The target was a CVC domain-containing protein from Bacillota.

Target sequence: MRDQIKDREYFNEFLQEEQARITRFSDKLANGEVKPERQLAVKTKIHDLKLGILTARYSRGDELSALEGEYAELLKSWGEVGELDNYNKNLKMISLGVLFEEDIVLAKETKAMLDAANIDDWLLGFLLNSWTGSGMDNKDVDLIFPKDFSLLQKVVLTHNRRESLQEYLSCWYREDCGCYEAHKSSQKIYYGYWSFEAGAVAKILNIDDTGMEHVPYYPYDLVHYK

Starting binder sequence: SLSKKLLEPKNEIENNIDEIFKKIESKEKDDKIDALLILKGSFEQIIDQLEEYIDFTPSDDEEAEEFLKQLKELLKITNKKLDEAKQ

Predicted starting complex, target first:
Amino acid sequence: MRDQIKDREYFNEFLQEEQARITRFSDKLANGEVKPERQLAVKTKIHDLKLGILTARYSRGDELSALEGEYAELLKSWGEVGELDNYNKNLKMISLGVLFEEDIVLAKETKAMLDAANIDDWLLGFLLNSWTGSGMDNKDVDLIFPKDFSLLQKVVLTHNRRESLQEYLSCWYREDCGCYEAHKSSQKIYYGYWSFEAGAVAKILNIDDTGMEHVPYYPYDLVHYK
Amino acid sequence: SLSKKLLEPKNEIENNIDEIFKKIESKEKDDKIDALLILKGSFEQIIDQLEEYIDFTPSDDEEAEEFLKQLKELLKITNKKLDEAKQ
């Protein structure tokens, strides 16, 4: 188990329920029962549900090599959906690509997709440039959301990287988690609190994370994968 | 029509949302942010349930679609208030 809040039984039930939701939406699409103007939104919903499943499987302690296989399928289908108006999803998908050290052909396709959508953001650019092995300079690009991510940018731009990383993680739950208080819900909506972007930055910069195995929100196992 | 899971939140929002926002605005910065984050999560959960209901209903449900529009507007307001509170 990687999660410190919920047990294996909770995640087993979460996964069963979300898989049932995916099946219902997938069947409706396959049967031609989704209005044409809703088809992209339903495909996006299925993709979101699968990403939640991946996150919950990480929280449950599943083998990282199995999760990488699932991520690769999500990455391929993400290009087919092509809906890029959700910054937090973009950040999570790209951060996972860095953490899994996913195939450079898929990384370049992902960068091309964001470039074609004119998404010009310092943090996404930093992650994509590192993932593709590009030497492209990011200095003239701003953060789209500086209030949320300036502390993470500080980790990259300064020499006190471990301390700055820990500062970012201490603020993450209130500023960036996207699922605030989900673990207290009477409905099964909690899939785990993970700052995959903090992990991706730590991996790229080879930050000394000795003793950070149990720091909240820090995806230690993924940082050390491969 | 709308299930009990959707009708109860709908009635609560329609009757109370102005008072809820007023109480939130009177809070100190950190408490205001916490309350707005909880409210945002609640709207997002109801939106998810309502979108699923609409997608699986064989006929158009104008009440459900109108409620969805209201929730998306309230979510937009909540996000704006979050941005202001974080300044």

All structures and binding changes described here were predicted by computation, not observed in experiments.

The first variant changed the binder's isoleucine 33 to tryptophan and aspartate 61 to serine, and the predicted interaction with the target was roughly preserved. Ile33 had only grazed target Arg174, whereas Trp33 hydrogen-bonded to its backbone and packed against it and Glu175. Ser61 brushed target Lys35. However, the binder lost salt bridges from Asp60 to target Lys35 and from Lys86 to target Glu175, perhaps offsetting the gain. The starting design remained the running best.

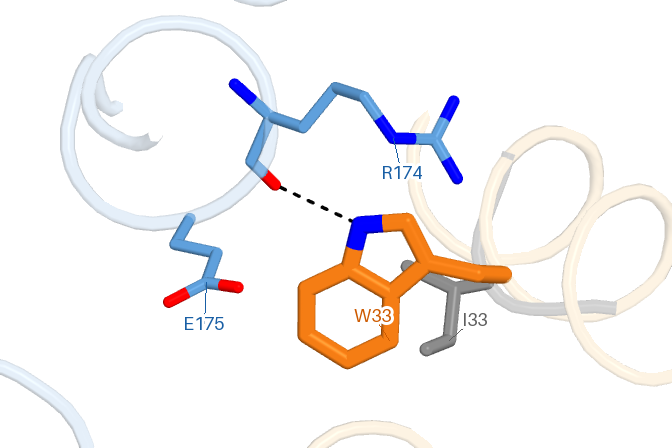
Isoleucine 33 to tryptophan beside target Arg174 and Glu175, with the old side chain gray, the new one orange and target residues blue. Only one of the repeated predictions is pictured each time, with dashes for its possible hydrogen bonds; the text follows the consensus of the predictions, so the two can differ.

Changing isoleucine 38 to valine, phenylalanine 56 to lysine and glutamine 87 to arginine was predicted to hurt binding severely. Ile38 had rested on target Tyr180, Phe56 on target Arg24, Phe25 and Lys28, and Gln87 on target Lys147. No reliable complex emerged, and the swaps were dropped. One plausible cause was that Lys56 brought positive charge to an already positive patch.

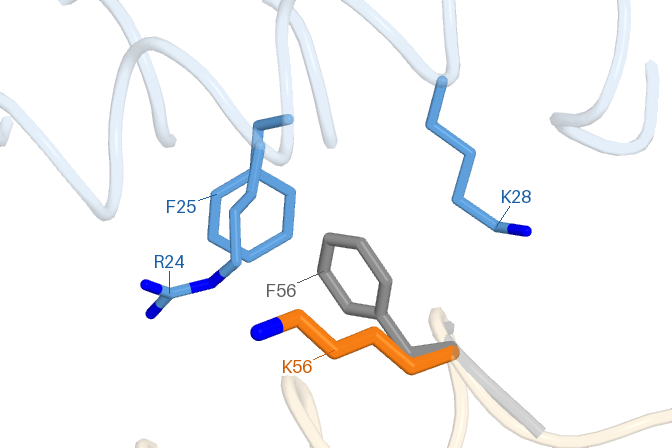
Phenylalanine 56 to lysine, overlaid on the earlier pose, with target Arg24, Phe25 and Lys28.

With aspartate 34 to tyrosine and aspartate 48 to tryptophan, predicted binding suffered greatly. Asp34 had formed a salt bridge with target Arg174 and a hydrogen bond with Tyr180, while Asp48 had paired with target Arg21 and Lys45. The discarded variant could not be placed with confidence, possibly because bulky, neutral rings could not replace those charge pairs.

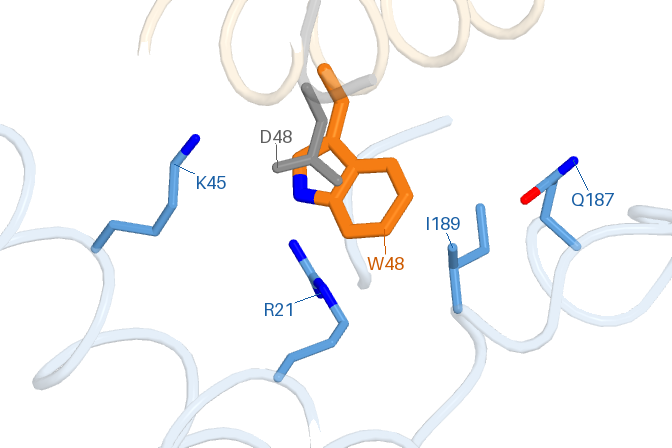
Aspartate 48 to tryptophan near target Arg21, Lys45, Gln187 and Ile189.

In the variant with aspartate 83 to alanine and lysine 86 to glutamate, the modelled interaction was greatly weakened. Asp83 had hardly reached target Lys147, but Lys86 had formed salt bridges with target Asp148 and Glu175. A glutamate would probably repel those acids, although there was no dependable structure to confirm it. Neither swap was kept.

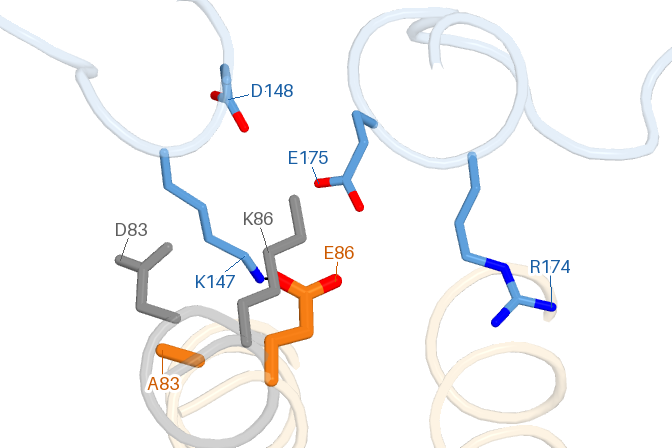
Lysine 86 to glutamate and aspartate 83 to alanine, with target Lys147, Asp148, Arg174 and Glu175.

Swapping leucine 37 to isoleucine and glutamate 52 to aspartate badly hurt predicted binding. Leu37 had lain against target Arg174 and Tyr180, and Glu52 had paired with target Arg21 and Arg24 while resting on Phe25. Both swaps conserved chemical character, yet the binder's placement became uncertain, suggesting that shape or reach mattered. The starting design stood.

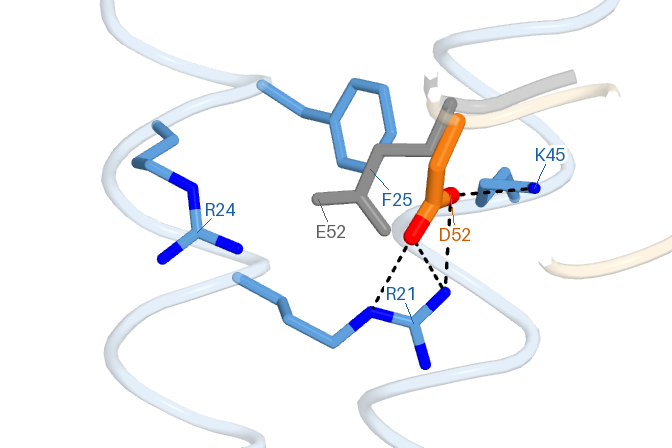
Glutamate 52 to aspartate beside target Arg21, Arg24, Phe25 and Lys45.

With phenylalanine 56 to leucine and lysine 86 to arginine, predicted binding improved. Leu56 retained the packing on target Arg24 and Phe25, and its backbone hydrogen-bonded to Lys28, so an aromatic ring appeared unnecessary. Arg86 gave up the salt bridge to target Asp148, but kept that to Glu175, packed against it and hydrogen-bonded to the backbone of target Arg174. Elsewhere, binder Asp55 settled against target Val42, and binder Asp30 lost its salt bridge to target Arg174. Neither swap could be credited alone, and both entered the running best.

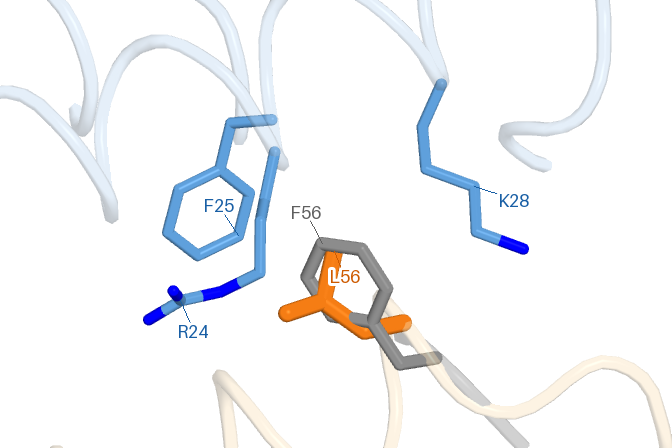
Phenylalanine 56 to leucine beside target Arg24, Phe25 and Lys28.

In the variant with leucine 37 to valine and leucine 56 to isoleucine, the computed interaction was much weaker. Leu37 had covered target Arg174 and Tyr180, and Leu56 target Arg24 and Phe25. Both replacements branch close to the backbone, which may have suited the helix or these surfaces poorly. The variant gave no trustworthy pose and was set aside.

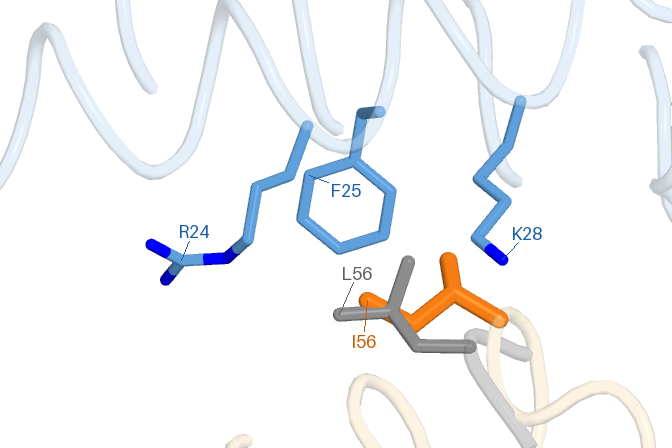
Leucine 56 to isoleucine beside target Arg24, Phe25 and Lys28.

Changing isoleucine 33 to tyrosine, glutamine 49 to glutamate and leucine 56 to isoleucine hurt predicted binding. Tyr33 packed against target Arg174 and bonded to its backbone, Glu49 kept the hydrogen bond to target Gln187, and binder Asp83 gained a salt bridge to target Lys147. However, Ile56 held only target Phe25, losing Arg24 and Lys28. Binder Gln45 also left target Ile189, and binder Arg86 lost its bond to the target backbone. These losses may have outweighed the gains, and nothing was carried forward.

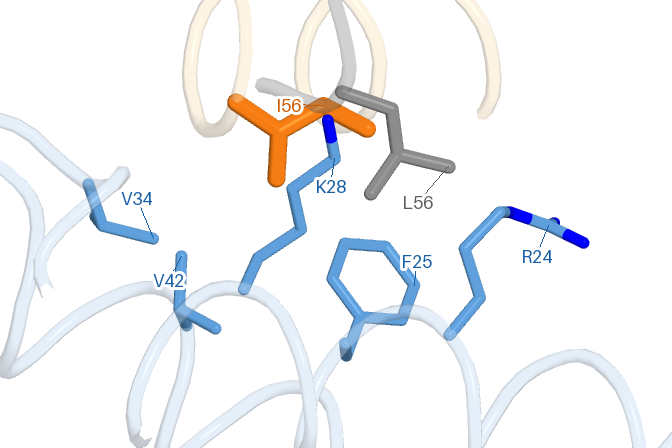
Leucine 56 to isoleucine amid target Arg24, Phe25, Lys28, Val34 and Val42.

With leucine 37 to glutamate and leucine 56 to methionine, modelled binding suffered heavily. No credible complex showed what replaced the leucines' packing, and both leucines were retained. Glu37 might have paired with target Arg174, but was probably a poor substitute for a hydrophobic side chain against target Tyr180.

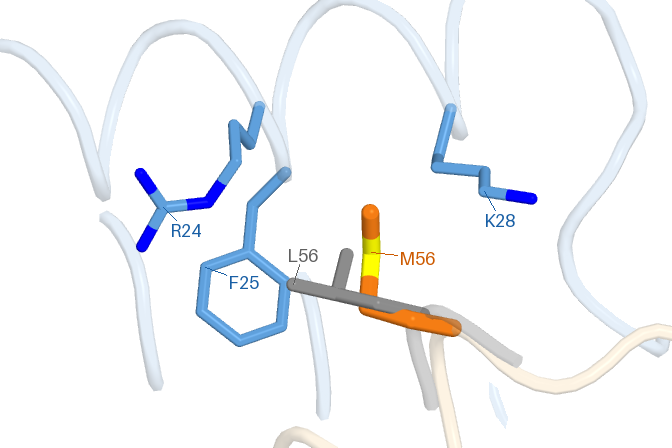
Leucine 56 to methionine beside target Arg24, Phe25 and Lys28.

In the variant with glutamate 44 to histidine, glutamate 52 to arginine and glutamate 65 to tyrosine, the predicted interaction was sharply weakened. Glu44 and Glu65 had merely skimmed target Gly178 and Lys35, respectively, whereas Glu52 had been held among target arginines. Charge reversal there was the likeliest cause, though the rejected variant had no reliable pose to inspect.

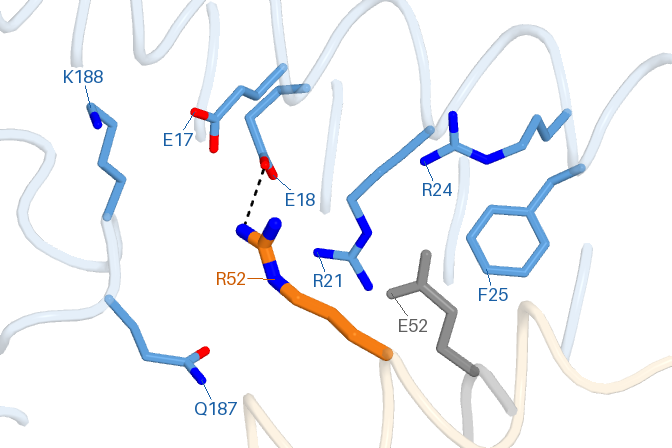
Glutamate 52 to arginine, with target residues including Arg21, Arg24 and Phe25.

Swapping leucine 37 to histidine and aspartate 48 to asparagine was expected to hurt binding greatly. His37 put a polar ring where leucine had met target Arg174 and Tyr180, and Asn48 removed the charge facing target Arg21 and Lys45. Either could have explained why no convincing complex was found. The running best was unchanged.

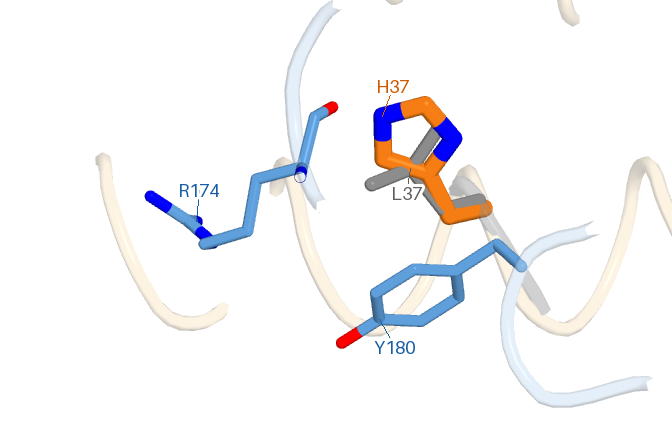
Leucine 37 to histidine, overlaid on the earlier pose, with target Arg174 and Tyr180.

With glutamine 45 to leucine and leucine 50 to valine, computed binding improved. Gln45 had hydrogen-bonded to target Ser185 and leaned on Ile189. Leu45 gave up that bond and packed against both Gln187 and Ile189 of the target, suggesting that this patch favored nonpolar contact. Binder position 50 made no lasting target contact before or after, so its contribution was unclear. Both swaps joined the running best.

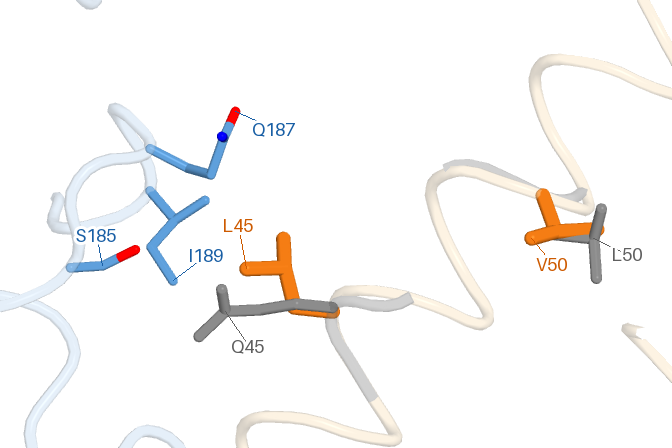
Glutamine 45 to leucine and leucine 50 to valine, with target Ser185, Gln187 and Ile189.

In the variant with aspartate 48 to glutamate and glutamate 52 to serine, the modelled interaction was far weaker. Glu48 kept the salt bridges to target Arg21 and Lys45. Ser52, by contrast, made only glancing contacts where Glu52 had paired with target Arg21 and packed against Phe25. Lost charge and reach at position 52 thus seemed the likelier cause. Both swaps were dropped.

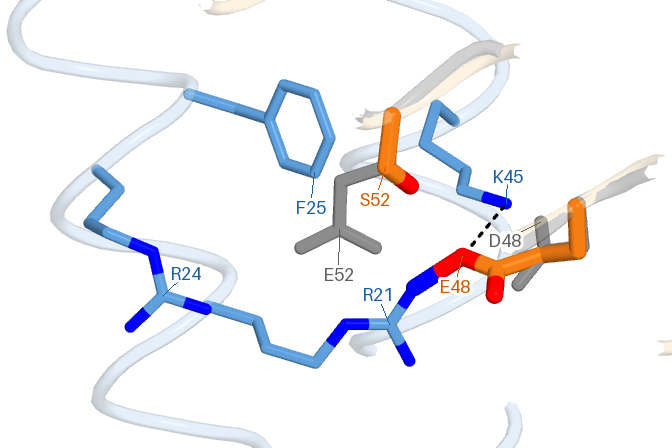
Aspartate 48 to glutamate and glutamate 52 to serine, with target Arg21, Arg24, Phe25 and Lys45.

Changing leucine 37 to isoleucine and aspartate 55 to leucine hurt predicted binding. Ile37 still met target Arg174 and Tyr180. Leu55 traded a salt bridge with target Arg38 for packing on Phe25, Arg38, Ala41 and Val42, while binder Asp60 and the backbones of binder Ile54 and Thr57 engaged that arginine. Binder Asp34 lost its hydrogen bond to target Tyr180, and binder Leu45 its contact with target Gln187. The new contacts apparently did not repay these losses, and the running best stood.

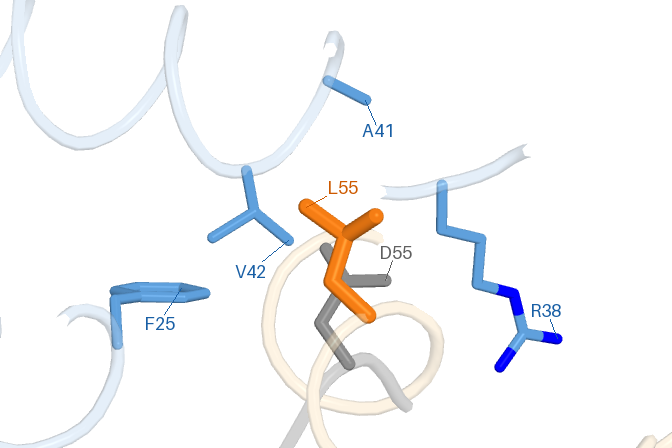
Aspartate 55 to leucine amid target Phe25, Arg38, Ala41 and Val42.

With lysine 5 to asparagine, isoleucine 33 to phenylalanine and glutamate 52 to arginine, expected binding suffered severely. Lys5 had made no stable target contact and Ile33 very little, so suspicion again fell on a positive residue facing target Arg21. The binding geometry was unresolved, and the variant was discarded.

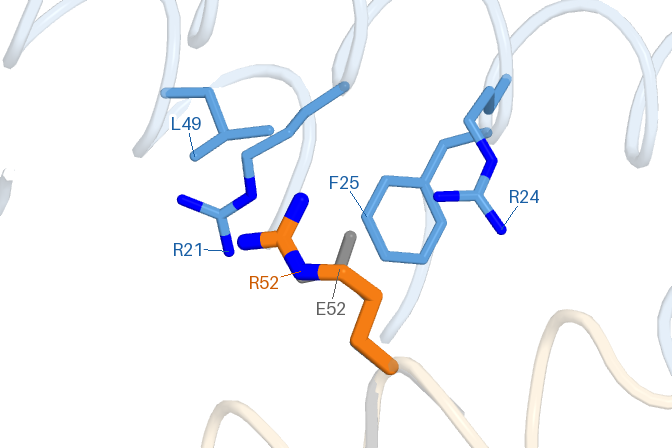
Glutamate 52 to arginine, overlaid on the earlier pose, with target Arg21, Arg24, Phe25 and Leu49.

In the variant with glutamate 44 to glutamine, leucine 56 to glutamine and arginine 86 to histidine, the predicted interaction was greatly weakened. Glu44 had been marginal, but Leu56 had nestled against target Arg24, Phe25 and Lys28, and Arg86 had paired with target Glu175. Polar glutamine and a shorter, mostly neutral histidine probably filled these roles poorly. No dependable pose emerged, and none of the swaps was kept.

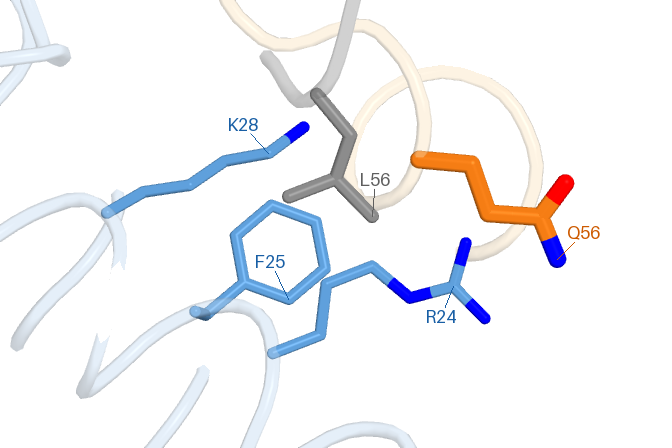
Leucine 56 to glutamine beside target Arg24, Phe25 and Lys28.

Swapping isoleucine 33 to tryptophan, glutamate 51 to tyrosine and aspartate 83 to glutamate helped predicted binding. All three positions had previously made little or no target contact. Trp33 now lay against target Arg174 and hydrogen-bonded to its backbone, Tyr51 rested on target Arg38, and the longer Glu83 formed a salt bridge with target Lys147. Binder Arg86 lost its bond to the target backbone but engaged target Lys147 and Asp148, and binder Asp34 added packing on target Tyr180. Trp33 had also appeared in a neutral variant, so the gain could be assigned only to the combination, which became the running best.

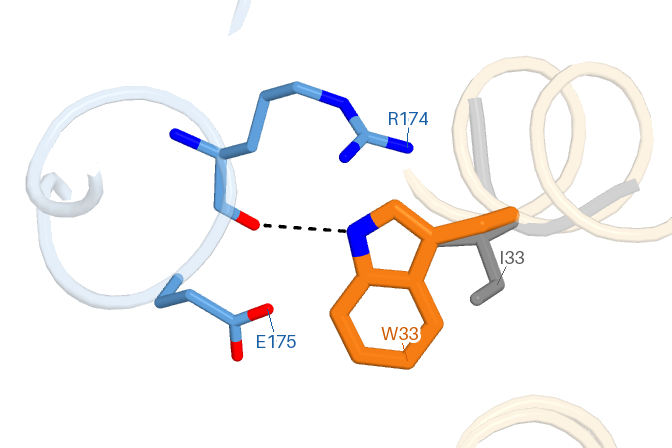
Isoleucine 33 to tryptophan beside target Arg174 and Glu175.

This design was the best overall, with a confidently modelled interface and far better predicted binding than the start. It carried Trp33, Leu45, Val50, Tyr51, Leu56, Glu83 and Arg86.

Final sequence: SLSKKLLEPKNEIENNIDEIFKKIESKEKDDKWDALLILKGSFELIIDQVYEYIDLTPSDDEEAEEFLKQLKELLKITNKKLEEARQ

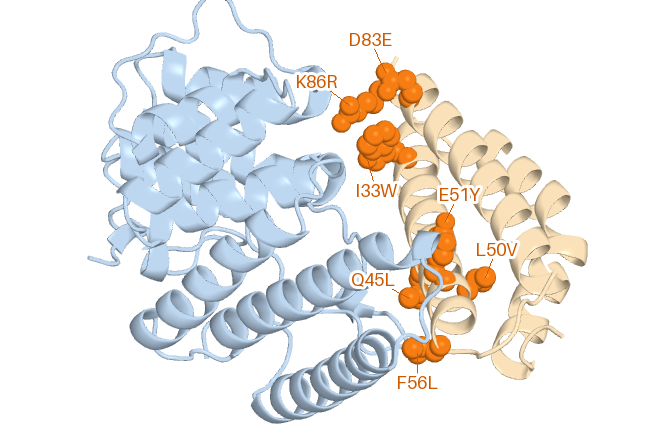
The final complex, with the target pale blue, the binder pale orange and side chains differing from the start as orange spheres.

The predictions favored a binder whose second helix presented acids to the target's basic residues: Asp34 to Arg174, Asp48 to Arg21 and Lys45, Glu52 to Arg21 and Arg24, and Asp55 to Arg38. Among these acids, they favored hydrophobic side chains, with Leu37 and Ile38 on target Tyr180, Leu45 on target Ile189 and Leu56 on target Phe25. The best design also laid aromatic rings at positions 33 and 51 against target arginines. On its third helix, Glu83 matched target Lys147, and Arg86 matched target Asp148 and Glu175.

The predictions disfavored removing or reversing the charges at binder positions 34, 48, 52, 55 and 86, shortening Glu52, replacing Leu37, and putting isoleucine, methionine, glutamine or lysine at position 56. Since every variant combined swaps, these single-position preferences remained inferences. Overall, predicted binding improved when the central charge pairs were preserved and new contacts were added around them.